# An antibody Fv against a helical site on an EthD family reductase

This site, on an EthD family reductase from Chloroflexota, presents two kinds of chemistry side by side. A helix exposes polar glutamine, threonine and serine side chains, while its glycines leave backbone uncovered beside nonpolar leucines and methionines. A binder has to fit that uneven surface and compensate for any water it strips from polar groups.

Target sequence: MHKLSILFESPENEQAFQLGWQKFLGLAEKMPGLRRETVSRVERVLFGKSEGELVLIHELLFDSKEALDAAMQSPEGQAAGTFLQSFTGGRVVLLLAEHMEAGAGDFRKNTLVTSPGASDAAANPGEPATTE

Starting Fv: VH: QVQLTESGPGLVAPSQSLSITCTVSGFSLTSNEVHWVRQPPGKGLEWLVVIWQDGSADYNSALKSRLSISKDNSKSQVFLKMNSLQTDDTAMYYCARLQYKSYWGQGTTLTVSS VL: DIELTQSPATLSVTPGDSVSLSCRASQSIDSSLHWYQQKSHESPRLLIKYATQLESGIPSRFSGSGSGTDFTLSINSVETEDFGMYFCQQNSWGRATFGGGTKLEIK

Folding the sequences together gives this model.
Amino acid sequence: MHKLSILFESPENEQAFQLGWQKFLGLAEKMPGLRRETVSRVERVLFGKSEGELVLIHELLFDSKEALDAAMQSPEGQAAGTFLQSFTGGRVVLLLAEHMEAGAGDFRKNTLVTSPGASDAAANPGEPATTE
Amino acid sequence: QVQLTESGPGLVAPSQSLSITCTVSGFSLTSNEVHWVRQPPGKGLEWLVVIWQDGSADYNSALKSRLSISKDNSKSQVFLKMNSLQTDDTAMYYCARLQYKSYWGQGTTLTVSS
Amino acid sequence: DIELTQSPATLSVTPGDSVSLSCRASQSIDSSLHWYQQKSHESPRLLIKYATQLESGIPSRFSGSGSGTDFTLSINSVETEDFGMYFCQQNSWGRATFGGGTKLEIK
């Protein structure tokens, strides 16, 4: 998957930002091929440098880079792009990225990885009867 | 201090290829995009291409078949190539940053003449 | 693609006149429109960003207005240093578009 990651900096006018962001949501959700969107409110910056204080992360996920590019070039995408610049006054970091994720069921089981010959067999019924 | 400086051949014959270089300082090509924009004598500005941090590019649709762009991050250089030059490609060529703040080079003149 | 149409192509005025330059977008761009000045033999200089925001160091006789599709650059009491080309520009996801320009010339 590929995504647009939109990192919003602290706005000069909070009320205007909230109204603009609600309109941006509506425009972005009309982009063809959009599969999922996520919103994260930043509570603290734990470490690192940024040009401005980040307050909100909005991500738009698409099936492929080609799907993302087509969405950005569409009439709906161009409208969302111009509005994003307009209501933020450019106080935004916009990233295009490959998106990769794993669910908890995909996590590597770490049962005695450093001690071969012992394992916690209780986790997977389809494995040899390593019990527990 | 952000600076962009264009350099090129100045005079090129028709049907040949243009190669021009933008040398940048005061910022990194791994963190910033660069645009090319041209201006024919007495005419308006025409956006040509942007090269992104990852080296991918978006081109002006009308010129895409003749344009290519690349960069060398370690040398802080961006390279524009245009094939099959015609006399109406005679213009001032600028490299620029256009995102949050506007930074422009001084431009380099290309004359396409026999 | 978004197109920007500037009018008039040429505007001949006497210093001290007040003038307005028009830029029209082929679709709404809200306030994501920027104005540039280009004097003879110089690189473009940003005057106004986001339709109305005067860039630092630009004289207050310059102002911008409009939103959506119709935008205006105004110069109150033109000075001799103001003659040159004026361009509008928009950006969407990194792709830029410029208007064809308005030449401001001395009458």

All structures here are computed, so every binding effect is a prediction rather than a measurement. H: and L: mark the binder's heavy and light chains, each numbered sequentially, and target residues have no prefix. The parent sequence is the best design so far.

At the start, L:Trp93 in CDR-L3 lies among Leu4, Met31, Met72, Gly77, Ala80, Gly81, Leu84 and Leu94. CDR-L1 covers Thr82, Phe83 and Ser86, and L:Tyr50 meets the end of the helix. H:Asp54 pairs with Lys65, and H:Tyr100 rests on Gly90.

## 1. L:Q27K + L:S31N + L:S32K + L:Y50R

Together, these edits are predicted to reduce affinity. In the parent sequence, L:Gln27 is peripheral, L:Ser31 hydrogen-bonds to Ser86, L:Ser32 sits against Thr82 and Ser86, and L:Tyr50 covers Gln85, Ser86 and Gly89. The variant cannot be placed reliably. Long cationic side chains may suit this uncharged patch poorly, but no edit can be singled out.

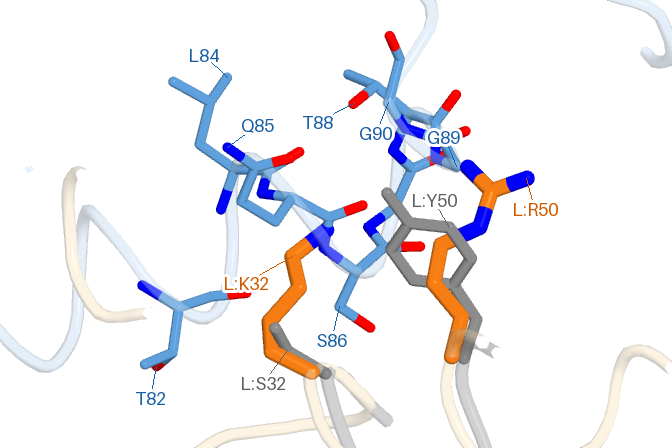
L:Y50R + L:S32K overlaid on the parent pose near Thr82, Gln85, Ser86 and Gly89, with old side chains gray, new ones orange and target residues blue. Each close-up shows one of several predicted models, with close polar atoms joined by dashes; the text goes by what most predictions agree on, which may be fewer bonds.

## 2. H:D54Y + L:S92V

This pair yields a binder expected to grip the target more firmly, and both edits are kept. L:Ser92 hydrogen-bonds to the Gln78 backbone, whereas L:Val92 lies against Gly81 and Thr82. The neighboring L:Asn91 gains a backbone hydrogen bond to Gln85. H:Tyr54 gives up the Lys65 salt bridge and finds no lasting partner, and the bridge from L:Asp30 to Lys23 also goes. Valine's nonpolar fit against the helix plausibly outweighs these losses, although its effect is not isolated.

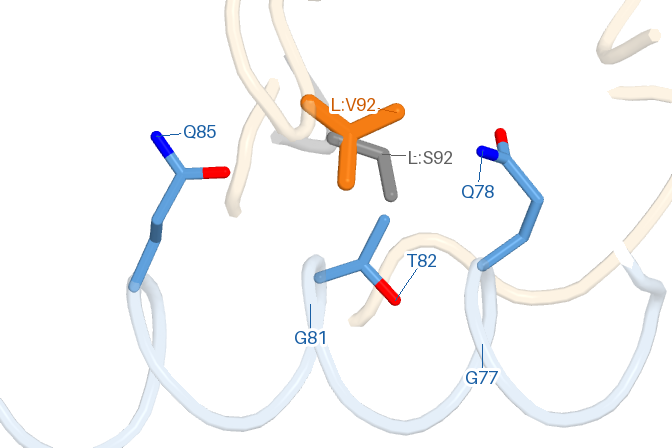
L:S92V beside Gln78, Gly81, Thr82 and Gln85.

## 3. L:W93Y

In the model, this edit appears to impair binding severely. Tryptophan fills the pocket lined by Leu4, Met72, Leu84 and Leu94 and hydrogen-bonds to the backbone of Met72 and Gly77. With tyrosine, no dependable pose emerges. Its smaller ring probably cannot reproduce the indole's combination of bulk and a well-placed NH donor.

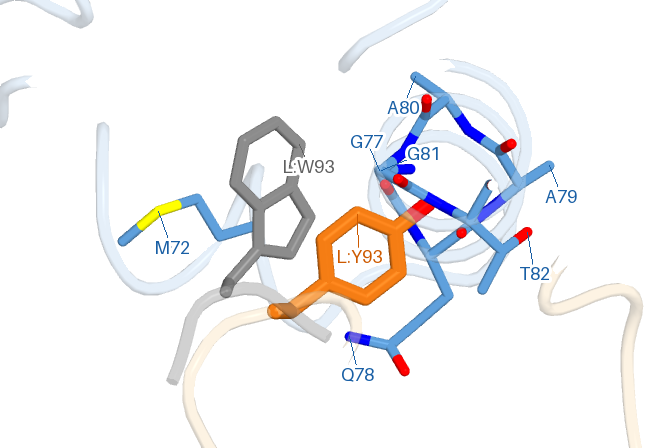
L:W93Y overlaid on the parent pose near Met72, Gly77, Ala80 and Gly81.

## 4. H:Y100R

Carrying this edit, the binder improves in predicted binding and becomes the parent sequence. By this stage H:Tyr100 has no persistent target contact. Arginine only grazes Val93, and L:Trp93 loses its packing against Gly77. The contacts do not explain the gain.

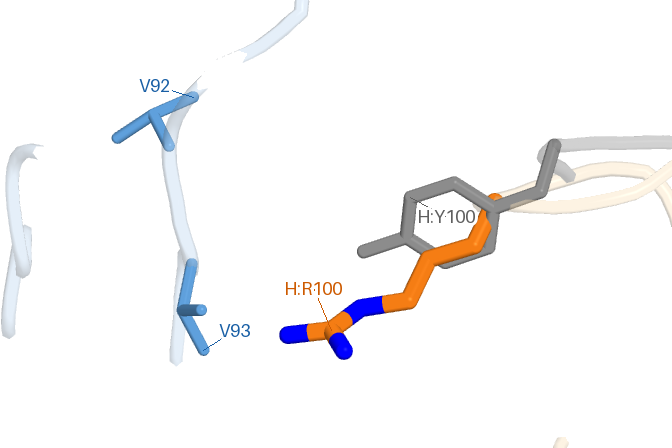
H:Y100R near target Val92 and Val93.

## 5. H:S56R + L:Y50W

This combination is computed to lower affinity. H:Ser56 only skims Lys65, while arginine reaches Asp69 and Leu96 but brings its positive charge close to that lysine. L:Trp50 keeps tyrosine's contacts with Gln85, Gly89 and Gly90, adding Ser86 and a hydrogen bond to the Gly89 backbone. Charge repulsion or the bulkier ring may cost more than the added contacts return.

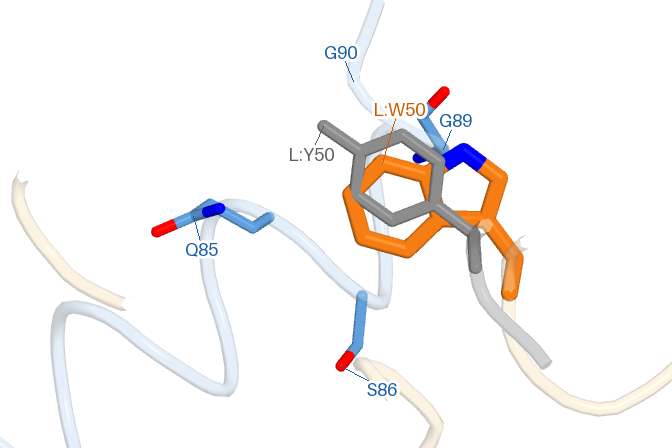
L:Y50W against Gln85, Ser86, Gly89 and Gly90.

## 6. H:Y54D + H:S102D + L:S31T + L:S32V

These edits give a firmer predicted grip than the parent sequence, and all are carried forward. H:Asp54 restores the Lys65 salt bridge, while position H:102 has no stable contact before or after. L:Thr31 keeps the backbone hydrogen bond to Ser86 and adds one through its hydroxyl. L:Val32 trades serine's hydrogen bonds for packing against Thr82, Gln85 and Ser86, and the L:Asn91 side chain now bonds to Gln85. The β-branched residues may fit the helix more snugly, but the heavy-chain edits could share the credit.

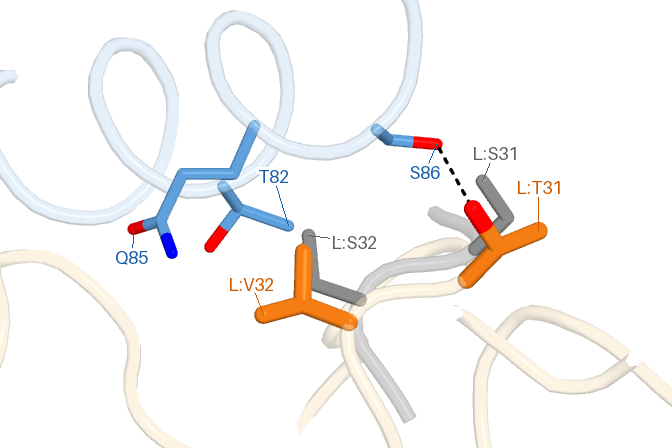
L:S31T + L:S32V along Thr82, Gln85 and Ser86.

## 7. L:S28G + L:Y50H

This pair appears to impair modeled binding. Glycine loses serine's marginal contact with Thr82, and histidine covers Gln85, Gly89 and Gly90 as tyrosine does. However, Gln85 loses its hydrogen bonds to the L:Asn91 side chain and L:Trp93 backbone. A looser loop or a smaller ring may unsettle that network.

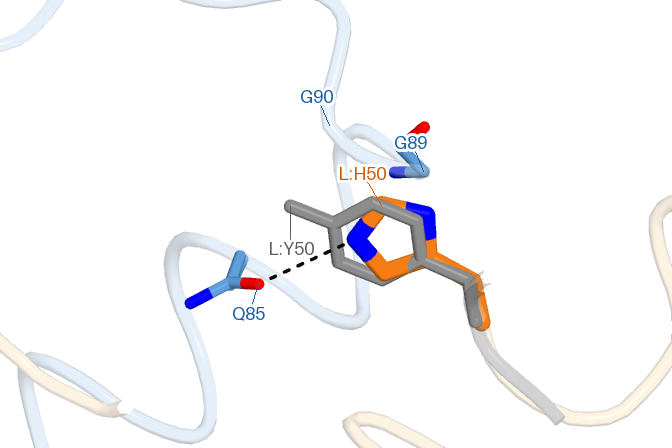
L:Y50H beside Gln85, Gly89 and Gly90.

## 8. L:T31V + L:V32S

With these edits, the binder is predicted to bind less well than the parent sequence. L:Val31 has threonine's shape but no hydroxyl to offer Ser86. L:Ser32 replaces valine's packing with hydrogen bonds to Thr82 and Ser86, and the same Gln85 bonds disappear as in design 7. New polar contacts seem not to repay these losses, perhaps because they merely replace bonds to water.

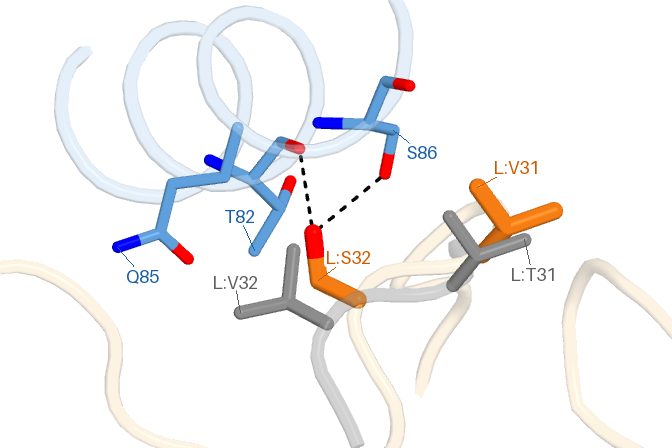
L:T31V + L:V32S facing Thr82, Gln85 and Ser86.

## 9. L:D30P + L:G94P

The double proline variant sharply reduces computed affinity. L:Pro30 keeps aspartate's contacts with Thr82 and Ser86, and L:Pro94 loses only glycine's slight touch on Gln85. Their neighbors lose more: L:Val32 leaves Thr82, L:Val92 leaves Gly81, and the L:Asn91 side chain releases Gln85. Proline's restricted backbone probably distorts one or both loops, which a new salt bridge from H:Arg100 to Glu9 does not offset.

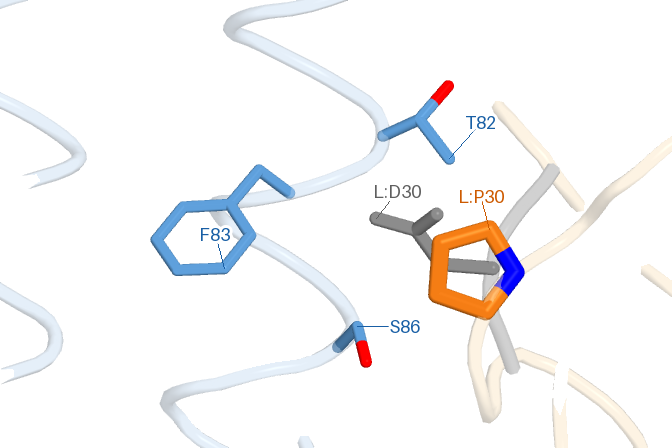
L:D30P near Thr82, Phe83 and Ser86.

## 10. H:S56T + L:W93H

This pair yields a binder expected to hold the target far less firmly. H:Ser56 lies at the margin near Lys65, whereas L:Trp93 occupies the nonpolar pocket. The variant's placement is too uncertain to assign contacts. Given design 3, the likelier cause is histidine, which is smaller and more polar than tryptophan.

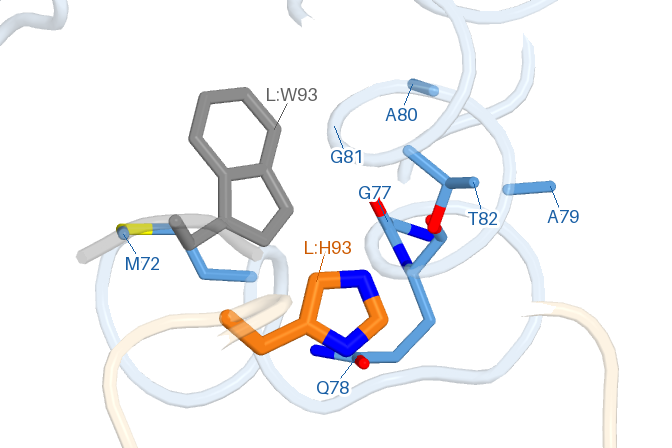
L:W93H overlaid on the parent pose near Met72, Gly77 and Gly81.

## 11. H:D54Q + L:R95F

These edits appear to leave predicted binding about the same, and the parent sequence stays. The H:Asp54 salt bridge to Lys65 and the faint L:Arg95 contact with Gln73 vanish without replacement, as does the L:Thr31 backbone bond to Ser86. This suggests that the Lys65 bridge is dispensable.

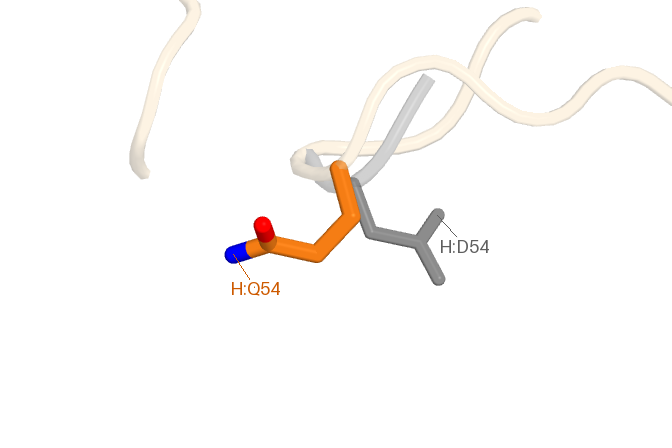
H:D54Q with the parent binder overlaid on the new pose and no target residue close enough to draw.

## 12. L:V32S + L:V92S

Carrying both reversions, the binder is greatly impaired in modeled binding. L:Ser32 bonds to the Thr82 backbone but gives up packing against Gln85 and Ser86. L:Ser92 bonds to the Gln78 backbone and keeps Gly81, but loses Thr82. L:Asp30 also loses its helix contacts, and the Lys65 bridge breaks. With designs 2, 6 and 8, this suggests that compact nonpolar groups serve these positions better than hydroxyls.

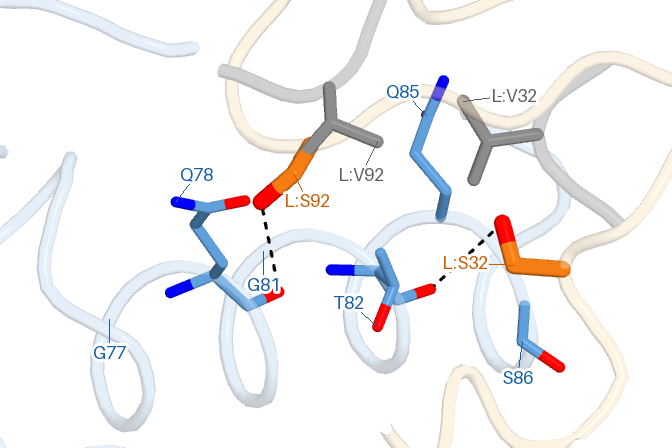
L:V32S + L:V92S along Gln78, Gly81, Thr82, Gln85 and Ser86.

## 13. L:I29L + L:D30E

This conservative pair is predicted to enhance affinity, and both edits join the parent sequence. L:Leu29, like isoleucine, only brushes Thr82. L:Glu30 retains aspartate's packing against Thr82 and Ser86 and extends it to Phe83. The extra methylene may supply useful reach, though leucine could also help by adjusting the loop.

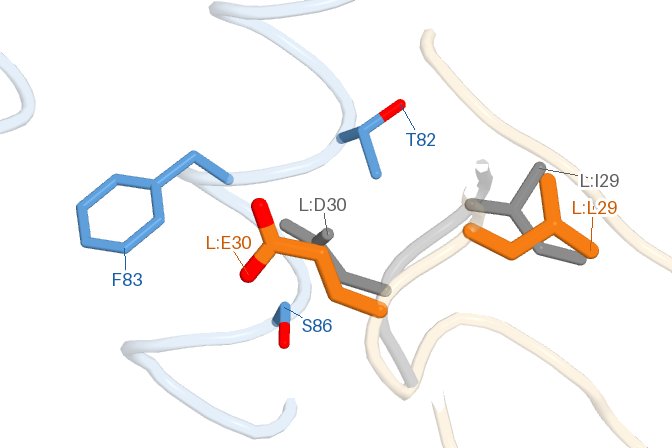
L:I29L + L:D30E beside Thr82, Phe83 and Ser86.

## 14. H:D54L + L:Y50R + L:N91T + L:W93P

This set gives a much weaker predicted grip. The binder adopts a different pose, with L:Pro93 against Phe87, outside the pocket that tryptophan fills. L:Arg50 and L:Thr91 meet Glu12 instead of Gln85, and H:Leu54 meets Gln85 instead of Lys65. Losing the indole anchor plausibly permits the shift, although the other edits may contribute.

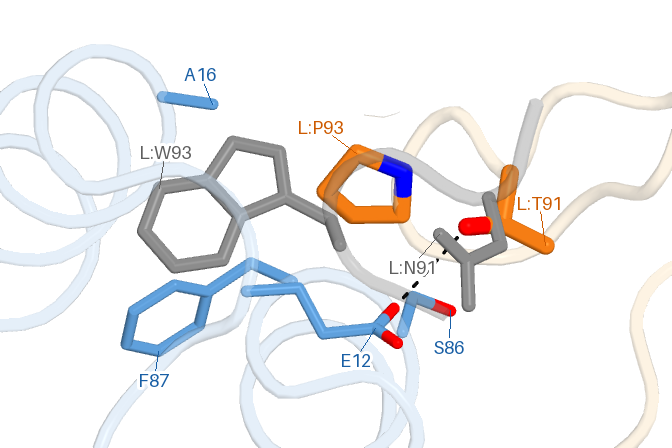
L:N91T + L:W93P near Glu12, Ala16, Ser86 and Phe87, with the parent binder overlaid on the new pose.

## 15. H:D54E + L:S28G + L:L29T + L:Y50W

These edits appear to weaken computed binding substantially. H:Glu54 preserves the Lys65 bridge, and positions L:28 and L:29 remain at the fringe of Thr82. L:Trp50 keeps tyrosine's packing and bonds to the Gly89 backbone, but L:Gln53 loses its own bond there, and the L:Asn91 side chain lets go of Gln85. These modest shifts do not fully explain so large a drop.

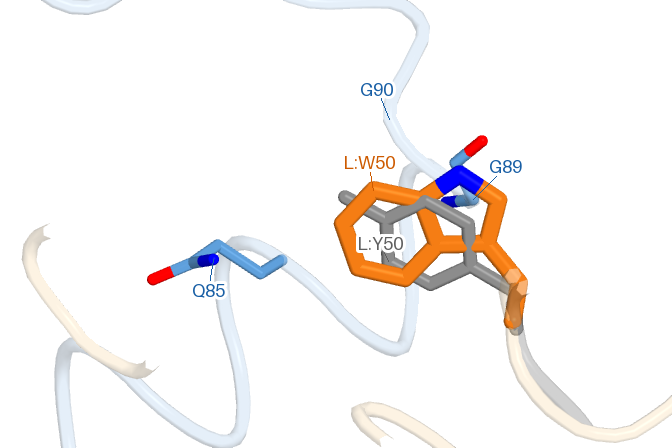
L:Y50W over Gln85, Gly89 and Gly90.

## 16. L:T31I + L:V92P

With this pair, the binder falls far below the parent sequence in predicted binding. L:Ile31 touches Ser86 without threonine's hydrogen bonds. L:Pro92 loses valine's seat on Gly81 and Thr82, and the bonds from L:Asn91 and L:Trp93 to Gln85 disappear. Proline probably reshapes CDR-L3, and new hydrogen bonds from L:Glu30 and L:Tyr50 do not compensate.

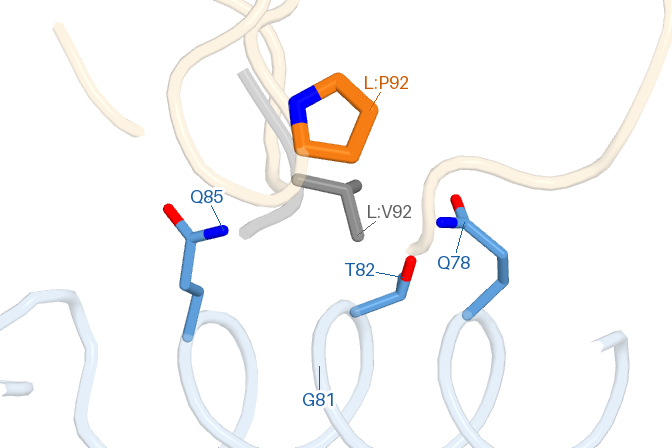
L:V92P near Gln78, Gly81, Thr82 and Gln85.

## The resulting binder

Design 13 is the best overall, with far better predicted binding than the start. It carries H:Y100R + H:S102D + L:I29L + L:D30E + L:S31T + L:S32V + L:S92V.

Final Fv: VH: QVQLTESGPGLVAPSQSLSITCTVSGFSLTSNEVHWVRQPPGKGLEWLVVIWQDGSADYNSALKSRLSISKDNSKSQVFLKMNSLQTDDTAMYYCARLQRKDYWGQGTTLTVSS VL: DIELTQSPATLSVTPGDSVSLSCRASQSLETVLHWYQQKSHESPRLLIKYATQLESGIPSRFSGSGSGTDFTLSINSVETEDFGMYFCQQNVWGRATFGGGTKLEIK

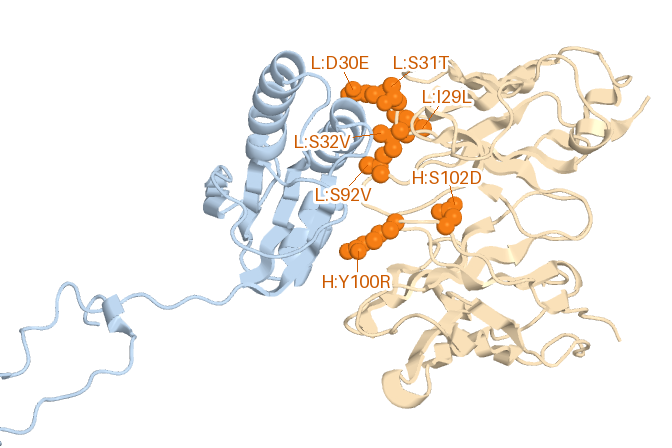
The final complex, with the target pale blue, the binder pale orange and side chains that differ from the start as orange spheres.

## What this target wants

The predictions favor a light-chain interface anchored by L:Trp93, whose indole fills the nonpolar pocket and hydrogen-bonds to target backbone. Around it, they favor compact valines at L:32 and L:92 against the helix, a threonine hydroxyl at L:31 for Ser86, and glutamate at L:30 reaching Phe83. L:Asn91 supplies hydrogen bonds to Gln85, and L:Tyr50 covers Gly89 and Gly90. Apart from the tryptophan, these preferences are inferred from combined edits.

On the heavy chain, arginine is favored over tyrosine at H:100 for reasons the contacts leave unclear, and the H:Asp54 salt bridge looks optional.

The predictions argue against replacing L:Trp93 or L:Tyr50, putting proline in CDR-L3, or trading valine packing for serine hydrogen bonds. They also disfavor designs that loosen the bonds to Gln85, even when new contacts form elsewhere.